Researcher: Which surface of the UPF0102 protein CW345_00595, from the Terrabacteria group, does this nanobody cover? Both chains are numbered sequentially, with no antibody scheme.

The target sequence is MTCRRRDLGAKGEALAARYLEAQGFRIRERNVRFRRGEIDIVAQDGPILVFVEVKTRRSRRFGSPLESVDPRKRRKLWALARTYLYSRRLDGVDCRFDVIGITWEAPGKPPVIEHVRDALGHRA

The starting nanobody is EVQLVESGGGLVQAGGSLRLSCAASGSISSVDQSGWYRQAPGKQRVVVASIESDGDTLYSNSVKGRFTISRDNAKNTVYLQMNSLKPEDTAVYYCWLNEDPFKAYWGQGTQVTVSS

The two are predicted to dock like this:
Amino acid sequence: MTCRRRDLGAKGEALAARYLEAQGFRIRERNVRFRRGEIDIVAQDGPILVFVEVKTRRSRRFGSPLESVDPRKRRKLWALARTYLYSRRLDGVDCRFDVIGITWEAPGKPPVIEHVRDALGHRA
Amino acid sequence: EVQLVESGGGLVQAGGSLRLSCAASGSISSVDQSGWYRQAPGKQRVVVASIESDGDTLYSNSVKGRFTISRDNAKNTVYLQMNSLKPEDTAVYYCWLNEDPFKAYWGQGTQVTVSS
Repeated sequence: MTCRRRDLGAKGEALAARYLEAQGFRIRERNVRFRRGEIDIVAQDGPILVFVEVKTRRSRRFGSPLESVDPRKRRKLWALARTYLYSRRLDGVDCRFDVIGITWEAPGKPPVIEHVRDALGHRA
Repeated sequence: EVQLVESGGGLVQAGGSLRLSCAASGSISSVDQSGWYRQAPGKQRVVVASIESDGDTLYSNSVKGRFTISRDNAKNTVYLQMNSLKPEDTAVYYCWLNEDPFKAYWGQGTQVTVSS
């Protein structure tokens, strides 16, 4: 595997941002970093604030990126979202978490984009 | 406090036109973005058009070239001109308005039905 993880992720994230804009989302911020982690994209879906996790893979042989959000990762993502909301004085706004999976199946072919709205569901 | 009222919906034949209006009442200090989203029965809501405070517009691919969003600041009203309507445009249309930094308002919706 010669592709640097940062380079593949950056290309996937840029693609996800363009995809979201084509779906009518407004991009607010990208690569929002906190001590405990990063939010890939913060966007608006009209009146709803949307936190987006972008997952990239080179091969579908390792399963769908959308199936790999385990409970510990879910908790971490929501902790980051709460930190963002507090830091931006956006407490109480309607929000959700989406996941965009990008699979680069073969060289020279366009990547496959999968968008799961409200992918983390209840905070349970 | 702030209320948004949509109007202009109704029944129209395929290929026809409708103009939706969204009038805002109450005290609005700083408009960041306004727009229209729609929801068909059993479907997720989707944004169809938005207009920024500087007048920049964004359209979903499904309506580009057929719908035009505009804003009249003097009347505090956002419009959606819908041309070349198709049966798949049938939905309840809602306007929304986002205040800076981010406080969202939306109305009760207006039904648009496009018959063949």

Modeller: It covers the target's G46-P47 loop and neighbouring strand residues, including R26 and Q44. Binder aromatics gather around the loop, while two binder acids face the arginine. All structures and binding effects here are inferred by computation, not observed.

Researcher: What happens with E52W in CDR2 and W96F in CDR3?

Modeller: Computed binding goes down. Binder E52 forms a salt bridge with target R26, and W96 lies against target G46 and P47. The variant removes that charge and shrinks the ring, and has no reliable pose. Either mutation could be responsible.

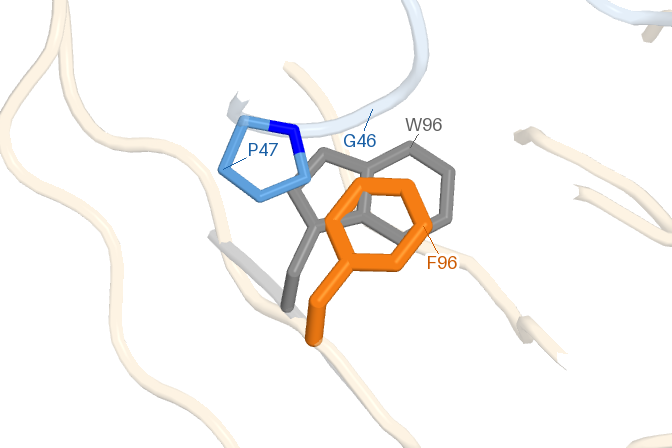
W96F beside target G46 and P47, with the old side chain gray, the new one orange and target residues blue. Each close-up shows one of several predicted models, with close polar atoms joined by dashes; the text follows the consensus of the predictions, so the two can differ.

Researcher: And E52R alone?

Modeller: Predicted affinity decreases. A positive side chain replaces the acid paired with target R26, and no dependable pose emerges. In these surroundings, the lost salt bridge may go uncompensated.

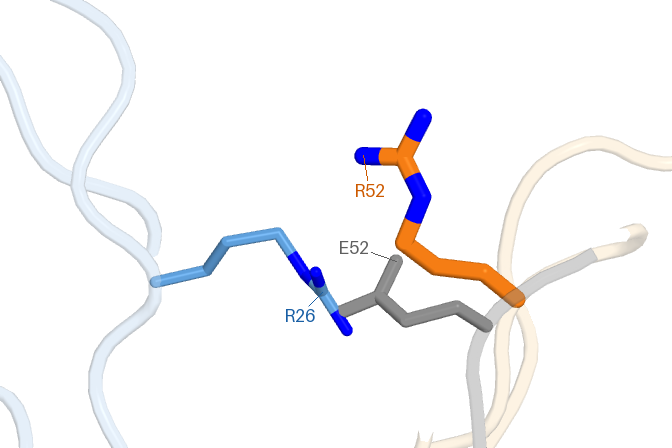
E52R with target R26.

Researcher: What about P101R in CDR3?

Modeller: It is predicted to be damaging. The proline only grazes target R28 and L90, yet the arginine variant finds no clear placement. Proline restricts the backbone, so its role may be to shape the loop.

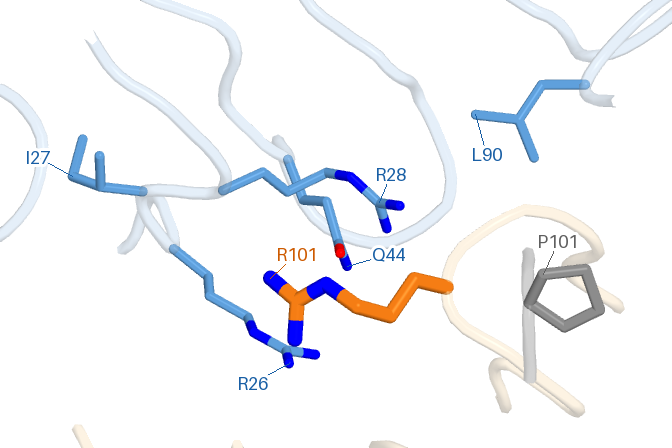
P101R overlaid on the earlier pose, near target R26, R28 and L90.

Researcher: How does Q33E in CDR1 fare?

Modeller: Computed binding falls. The glutamine hydrogen-bonds to target Q44, while the variant's pose is uncertain. Glutamate cannot donate a hydrogen bond and adds charge near binder D32 and E52, but the contacts leave the cause open.

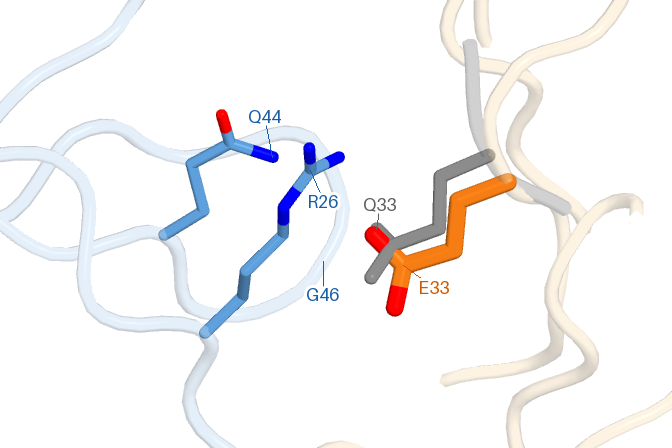
Q33E with target R26, Q44 and G46.

Researcher: Take D32Q together with E52Y.

Modeller: The pair is predicted to be damaging. Both of the binder's salt-bridge partners for target R26 become neutral, and no convincing pose remains. That arginine probably needs some negative charge opposite it.

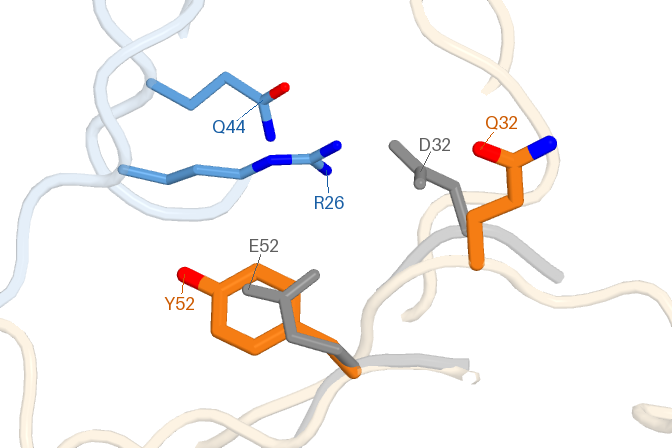
D32Q and E52Y overlaid on the earlier pose, near target R26 and Q44.

Researcher: What does W96L do?

Modeller: Predicted affinity decreases, and the placement becomes unreliable. Glycine has no side chain, so a flat tryptophan ring can lie close against target G46 and P47. A smaller, branched leucine presumably covers them less well.

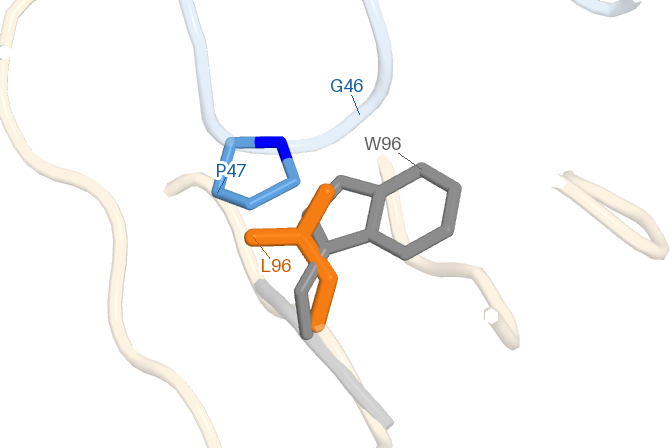
W96L overlaid on the earlier pose, near target G46 and P47.

Researcher: Suppose E52R, P101G and F102L come together.

Modeller: Computed binding goes down, with no trustworthy pose. The binder loses a salt bridge to target R26, the proline's rigidity, and a ring resting on target Q44, P47 and V93. E52R already costs predicted affinity alone, so this says little about the other two.

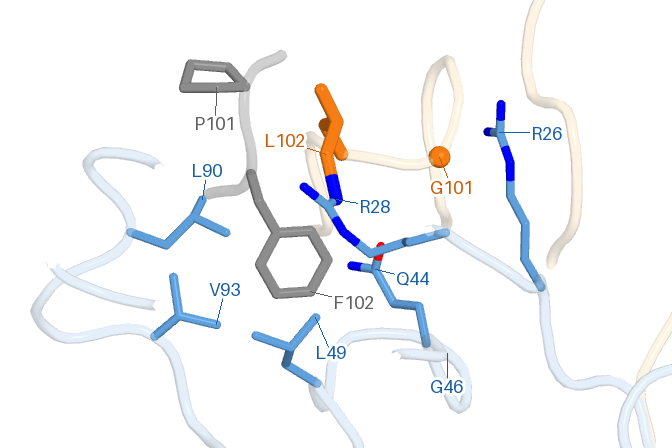
P101G and F102L with target R28, Q44, L90 and V93.

Researcher: And W96L with F102H?

Modeller: That combination is predicted to be damaging. Two binder rings that contact target P47 give way to leucine and the more polar histidine, and the pose is unresolved. W96L could account for this by itself.

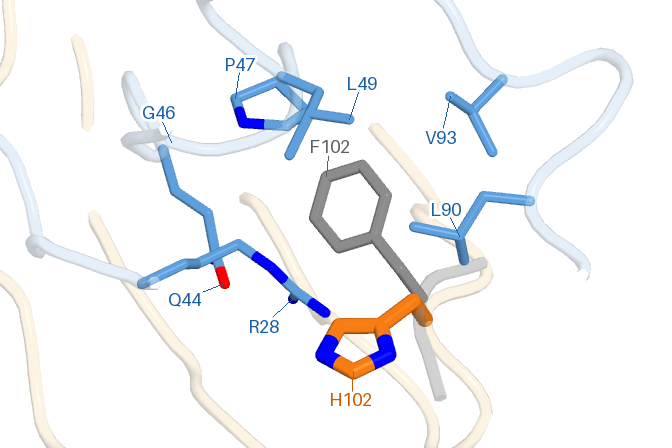
F102H overlaid on the earlier pose, near target Q44, P47 and V93.

Researcher: What comes of D32G and E52G?

Modeller: Predicted affinity drops. Glycines offer nothing in place of the two salt bridges to target R26 and may loosen the binder's loops. As with the larger neutral replacements, no firm pose appears.

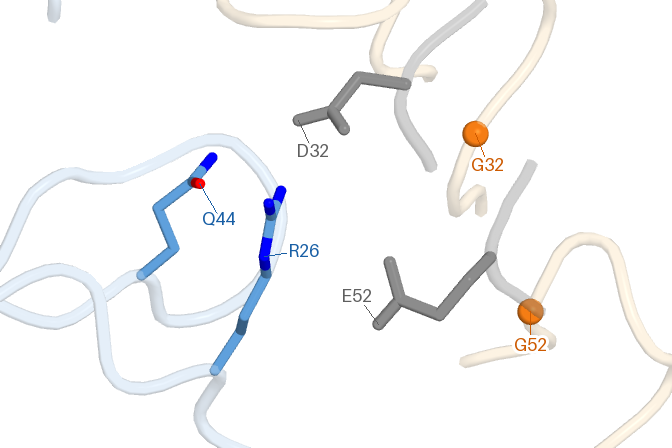
D32G and E52G with target R26 and Q44.

Researcher: How about D32E, P101L and F102I?

Modeller: Computed binding goes down. The acid facing target R26 lengthens, the proline disappears, and a branched side chain replaces the ring on target P47 and V93. Without a credible pose, their effects cannot be separated.

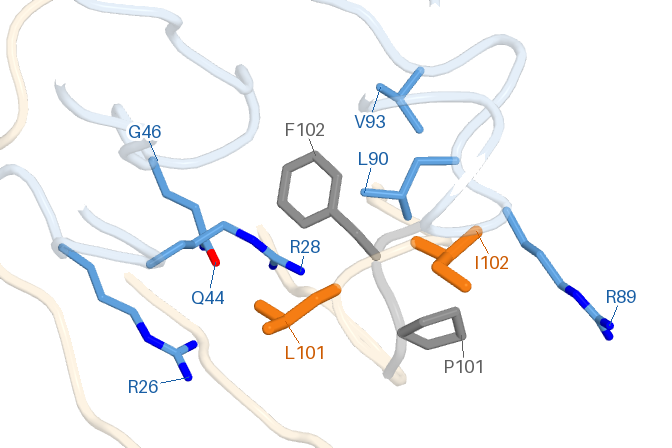
P101L and F102I overlaid on the earlier pose, near target R28, L90 and V93.

Researcher: What about P101I by itself?

Modeller: It is predicted to be damaging. Isoleucine might suit the hydrophobic target L90, which the proline brushes, but the variant has no settled placement. Backbone shape again seems a likelier explanation than side-chain contact.

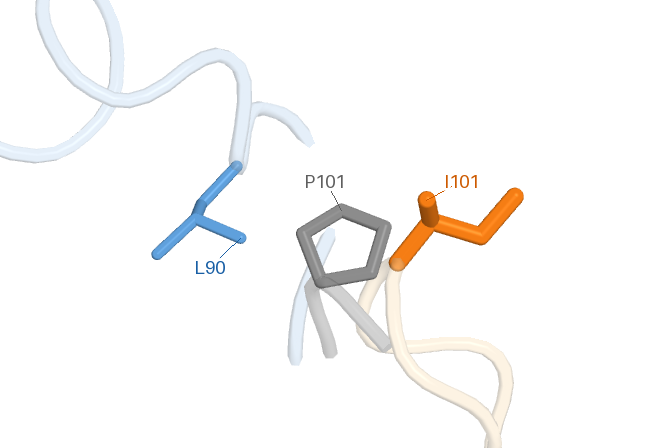
P101I overlaid on the earlier pose, near target L90.

Researcher: And F102M?

Modeller: The mutation is predicted to be tolerated, with binding about unchanged. Methionine keeps contact with target Q44 and V93 and trades P47 for L49. A flexible hydrophobic chain can apparently stand in for the ring. The starting design remains the current lead.

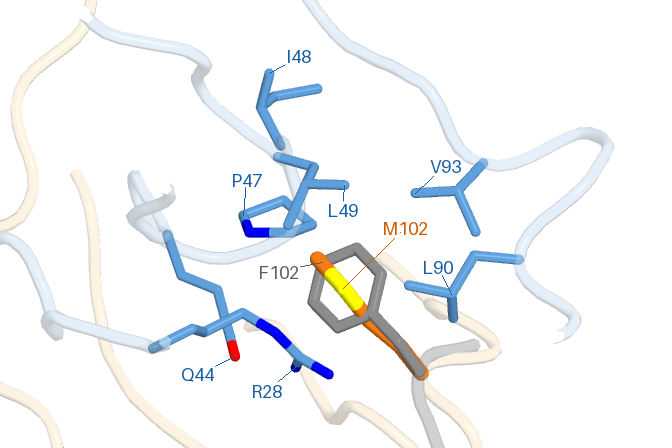
F102M with target Q44, P47, L49 and V93.

Researcher: What happens when Q33E is paired with L58R in CDR2?

Modeller: Predicted affinity increases, and this variant becomes the current lead. Binder E33 keeps the hydrogen bond to target Q44 and adds a salt bridge to R26. Binder R58 gives up the leucine's contact with target G24 and finds no stable partner. Since Q33E alone lowers computed binding, L58R evidently matters, perhaps by offsetting the added negative charge.

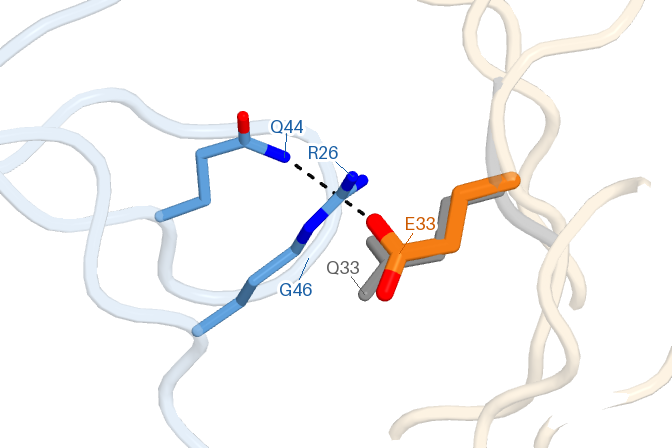
Q33E with target R26, Q44 and G46.

Researcher: On that lead, what do I28V in CDR1 and N98S and F102L in CDR3 do?

Modeller: Computed binding goes up, and all three carry forward. Binder position 28 makes no lasting target contact before or after. S98 loses the asparagine's hydrogen bond to the target G46 backbone and just brushes P47, while L102 keeps only V93. Elsewhere, binder N61 now meets target A22, and binder R58 lies against target R26 despite their like charges. The smaller side chains may let the nanobody settle differently, but no single mutation can be credited.

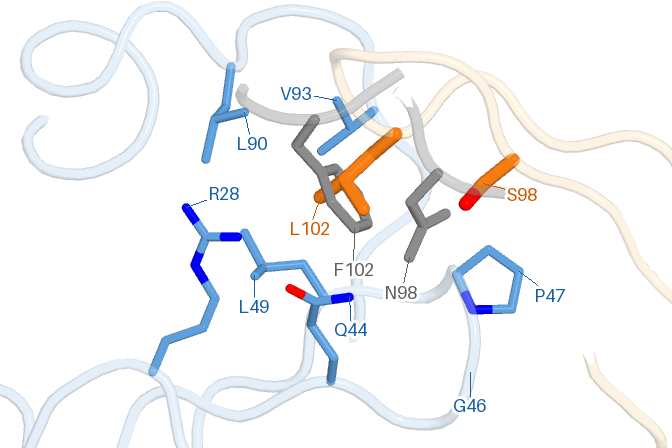
N98S and F102L with target G46, P47 and V93.

Researcher: How does P101R fare in this background?

Modeller: Predicted affinity decreases sharply. The proline touches target L90 and V93 only lightly, and with arginine the pose is again undefined. That fits a role in shaping the loop, though a positive charge near the target's arginines could also hurt.

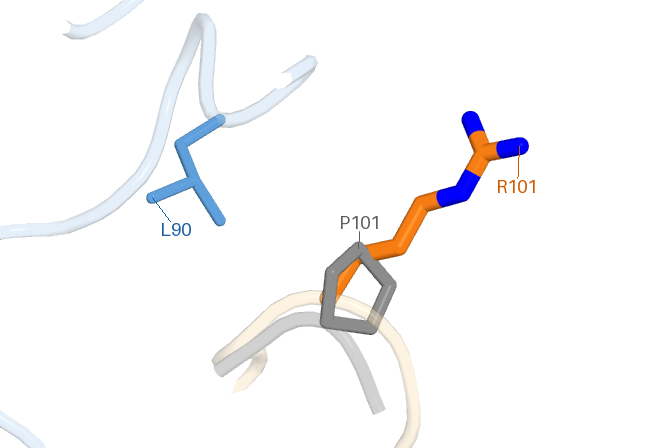
P101R overlaid on the earlier pose, near target L90.

Researcher: What about E52Q, W96F and L102M?

Modeller: Together they are predicted to be severely damaging, leaving no reliable pose. The binder loses a salt bridge to target R26, has a smaller ring for G46 and P47, and changes its contact with V93. Methionine is tolerated in the starting design, so suspicion leans toward the other two.

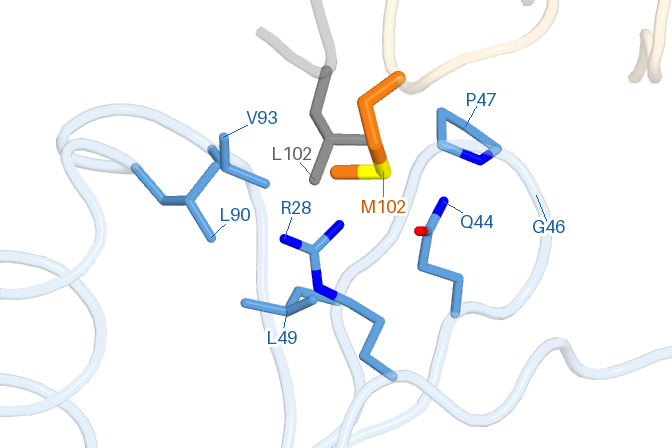
L102M with target P47, L49 and V93.

Researcher: And E52R on the current lead?

Modeller: Computed binding goes up substantially, making this variant the current lead. Binder R52 loses the salt bridge but still lies against target R26, like charge beside like. Binder D56 now forms a salt bridge and a backbone hydrogen bond with R26, and binder Y37 gains contact with target D45. Arginines can stack when nearby acids balance their charge. Binder E33, absent from the earlier E52R variants, may help explain the reversal, although several other positions differ too.

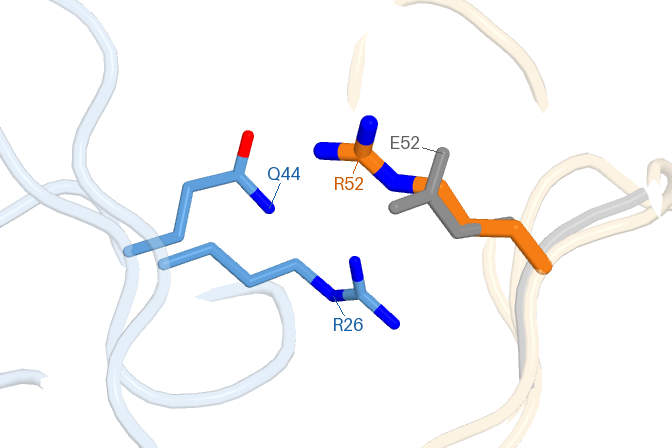
E52R with target R26 and Q44.

Researcher: From there, what does E33I do?

Modeller: Predicted affinity decreases steeply. Isoleucine can make neither the salt bridge to target R26 nor the hydrogen bond to target Q44, and no dependable pose survives. The glutamate seems important amid these clustered arginines.

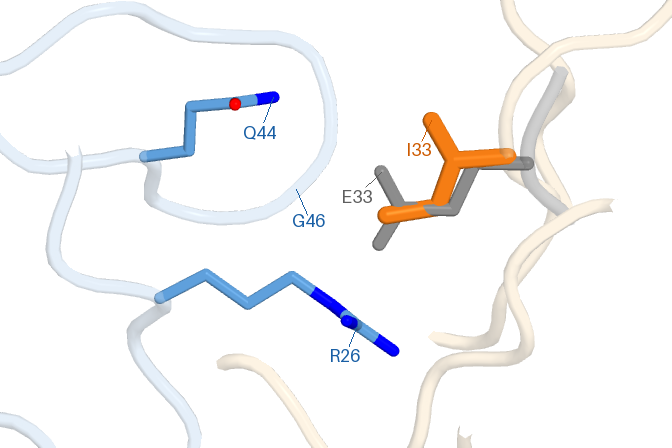
E33I with target R26, Q44 and G46.

Researcher: How do E33T, S98L and P101W fare?

Modeller: Computed binding goes down, so the current lead stays. Binder T33 only grazes target R26, losing both polar links, and binder R52 no longer rests on that arginine. L98 packs more closely on target P47, W101 skims target L90 and V93, and binder S50 gains a backbone hydrogen bond with R26. These probably fail to repay the lost glutamate, though the mutations are not separated. A pose does persist without the proline.

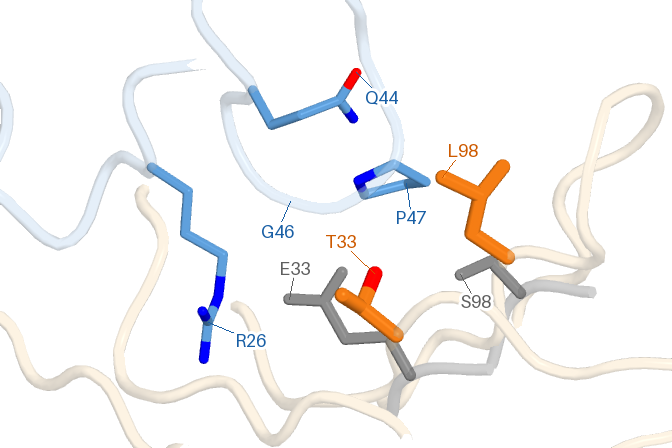
E33T and S98L with target R26, Q44, G46 and P47.

Researcher: Which design is best overall?

Modeller: It is the variant carrying I28V, Q33E, E52R, L58R, N98S and F102L. Its predicted affinity is far above the starting design's, and its modelled interface is moderately confident.

Its sequence is EVQLVESGGGLVQAGGSLRLSCAASGSVSSVDESGWYRQAPGKQRVVVASIRSDGDTRYSNSVKGRFTISRDNAKNTVYLQMNSLKPEDTAVYYCWLSEDPLKAYWGQGTQVTVSS

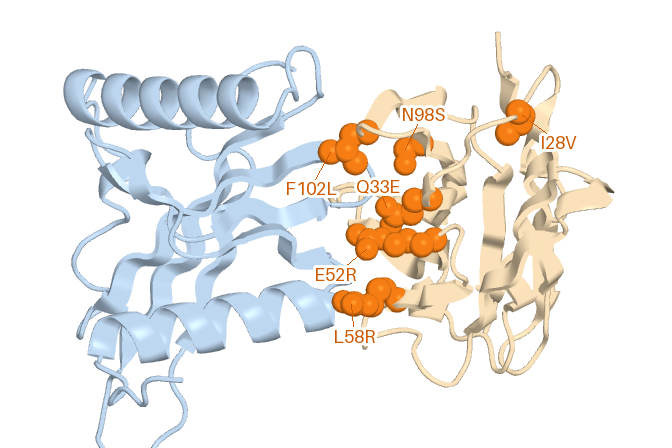
The final complex, with the target pale blue, the binder pale orange and the side chains that differ from the start as orange spheres.

Researcher: What does this target want from a binder?

Modeller: The predictions favor a mixed-charge network around target R26. Binder E33 and D56 supply salt bridges, S50 a hydrogen bond, and R52 and R58 lie alongside it. They also favor aromatic cover for the target's G46-P47 loop from binder Y37, W96 and W106, with a hydrophobic residue such as leucine at binder position 102 against target V93. At the edges, binder Q44 and R45 hydrogen-bond to target R117, and binder S60 and N61 meet target Q23 and A22.

The predictions argue against shrinking binder W96, replacing P101, or stripping the acids that face target R26, especially E33 once the binder's arginines are in place. Charge changes need judging with their neighbours, since Q33E and E52R each lower computed binding alone in the starting design, yet both belong to the best one.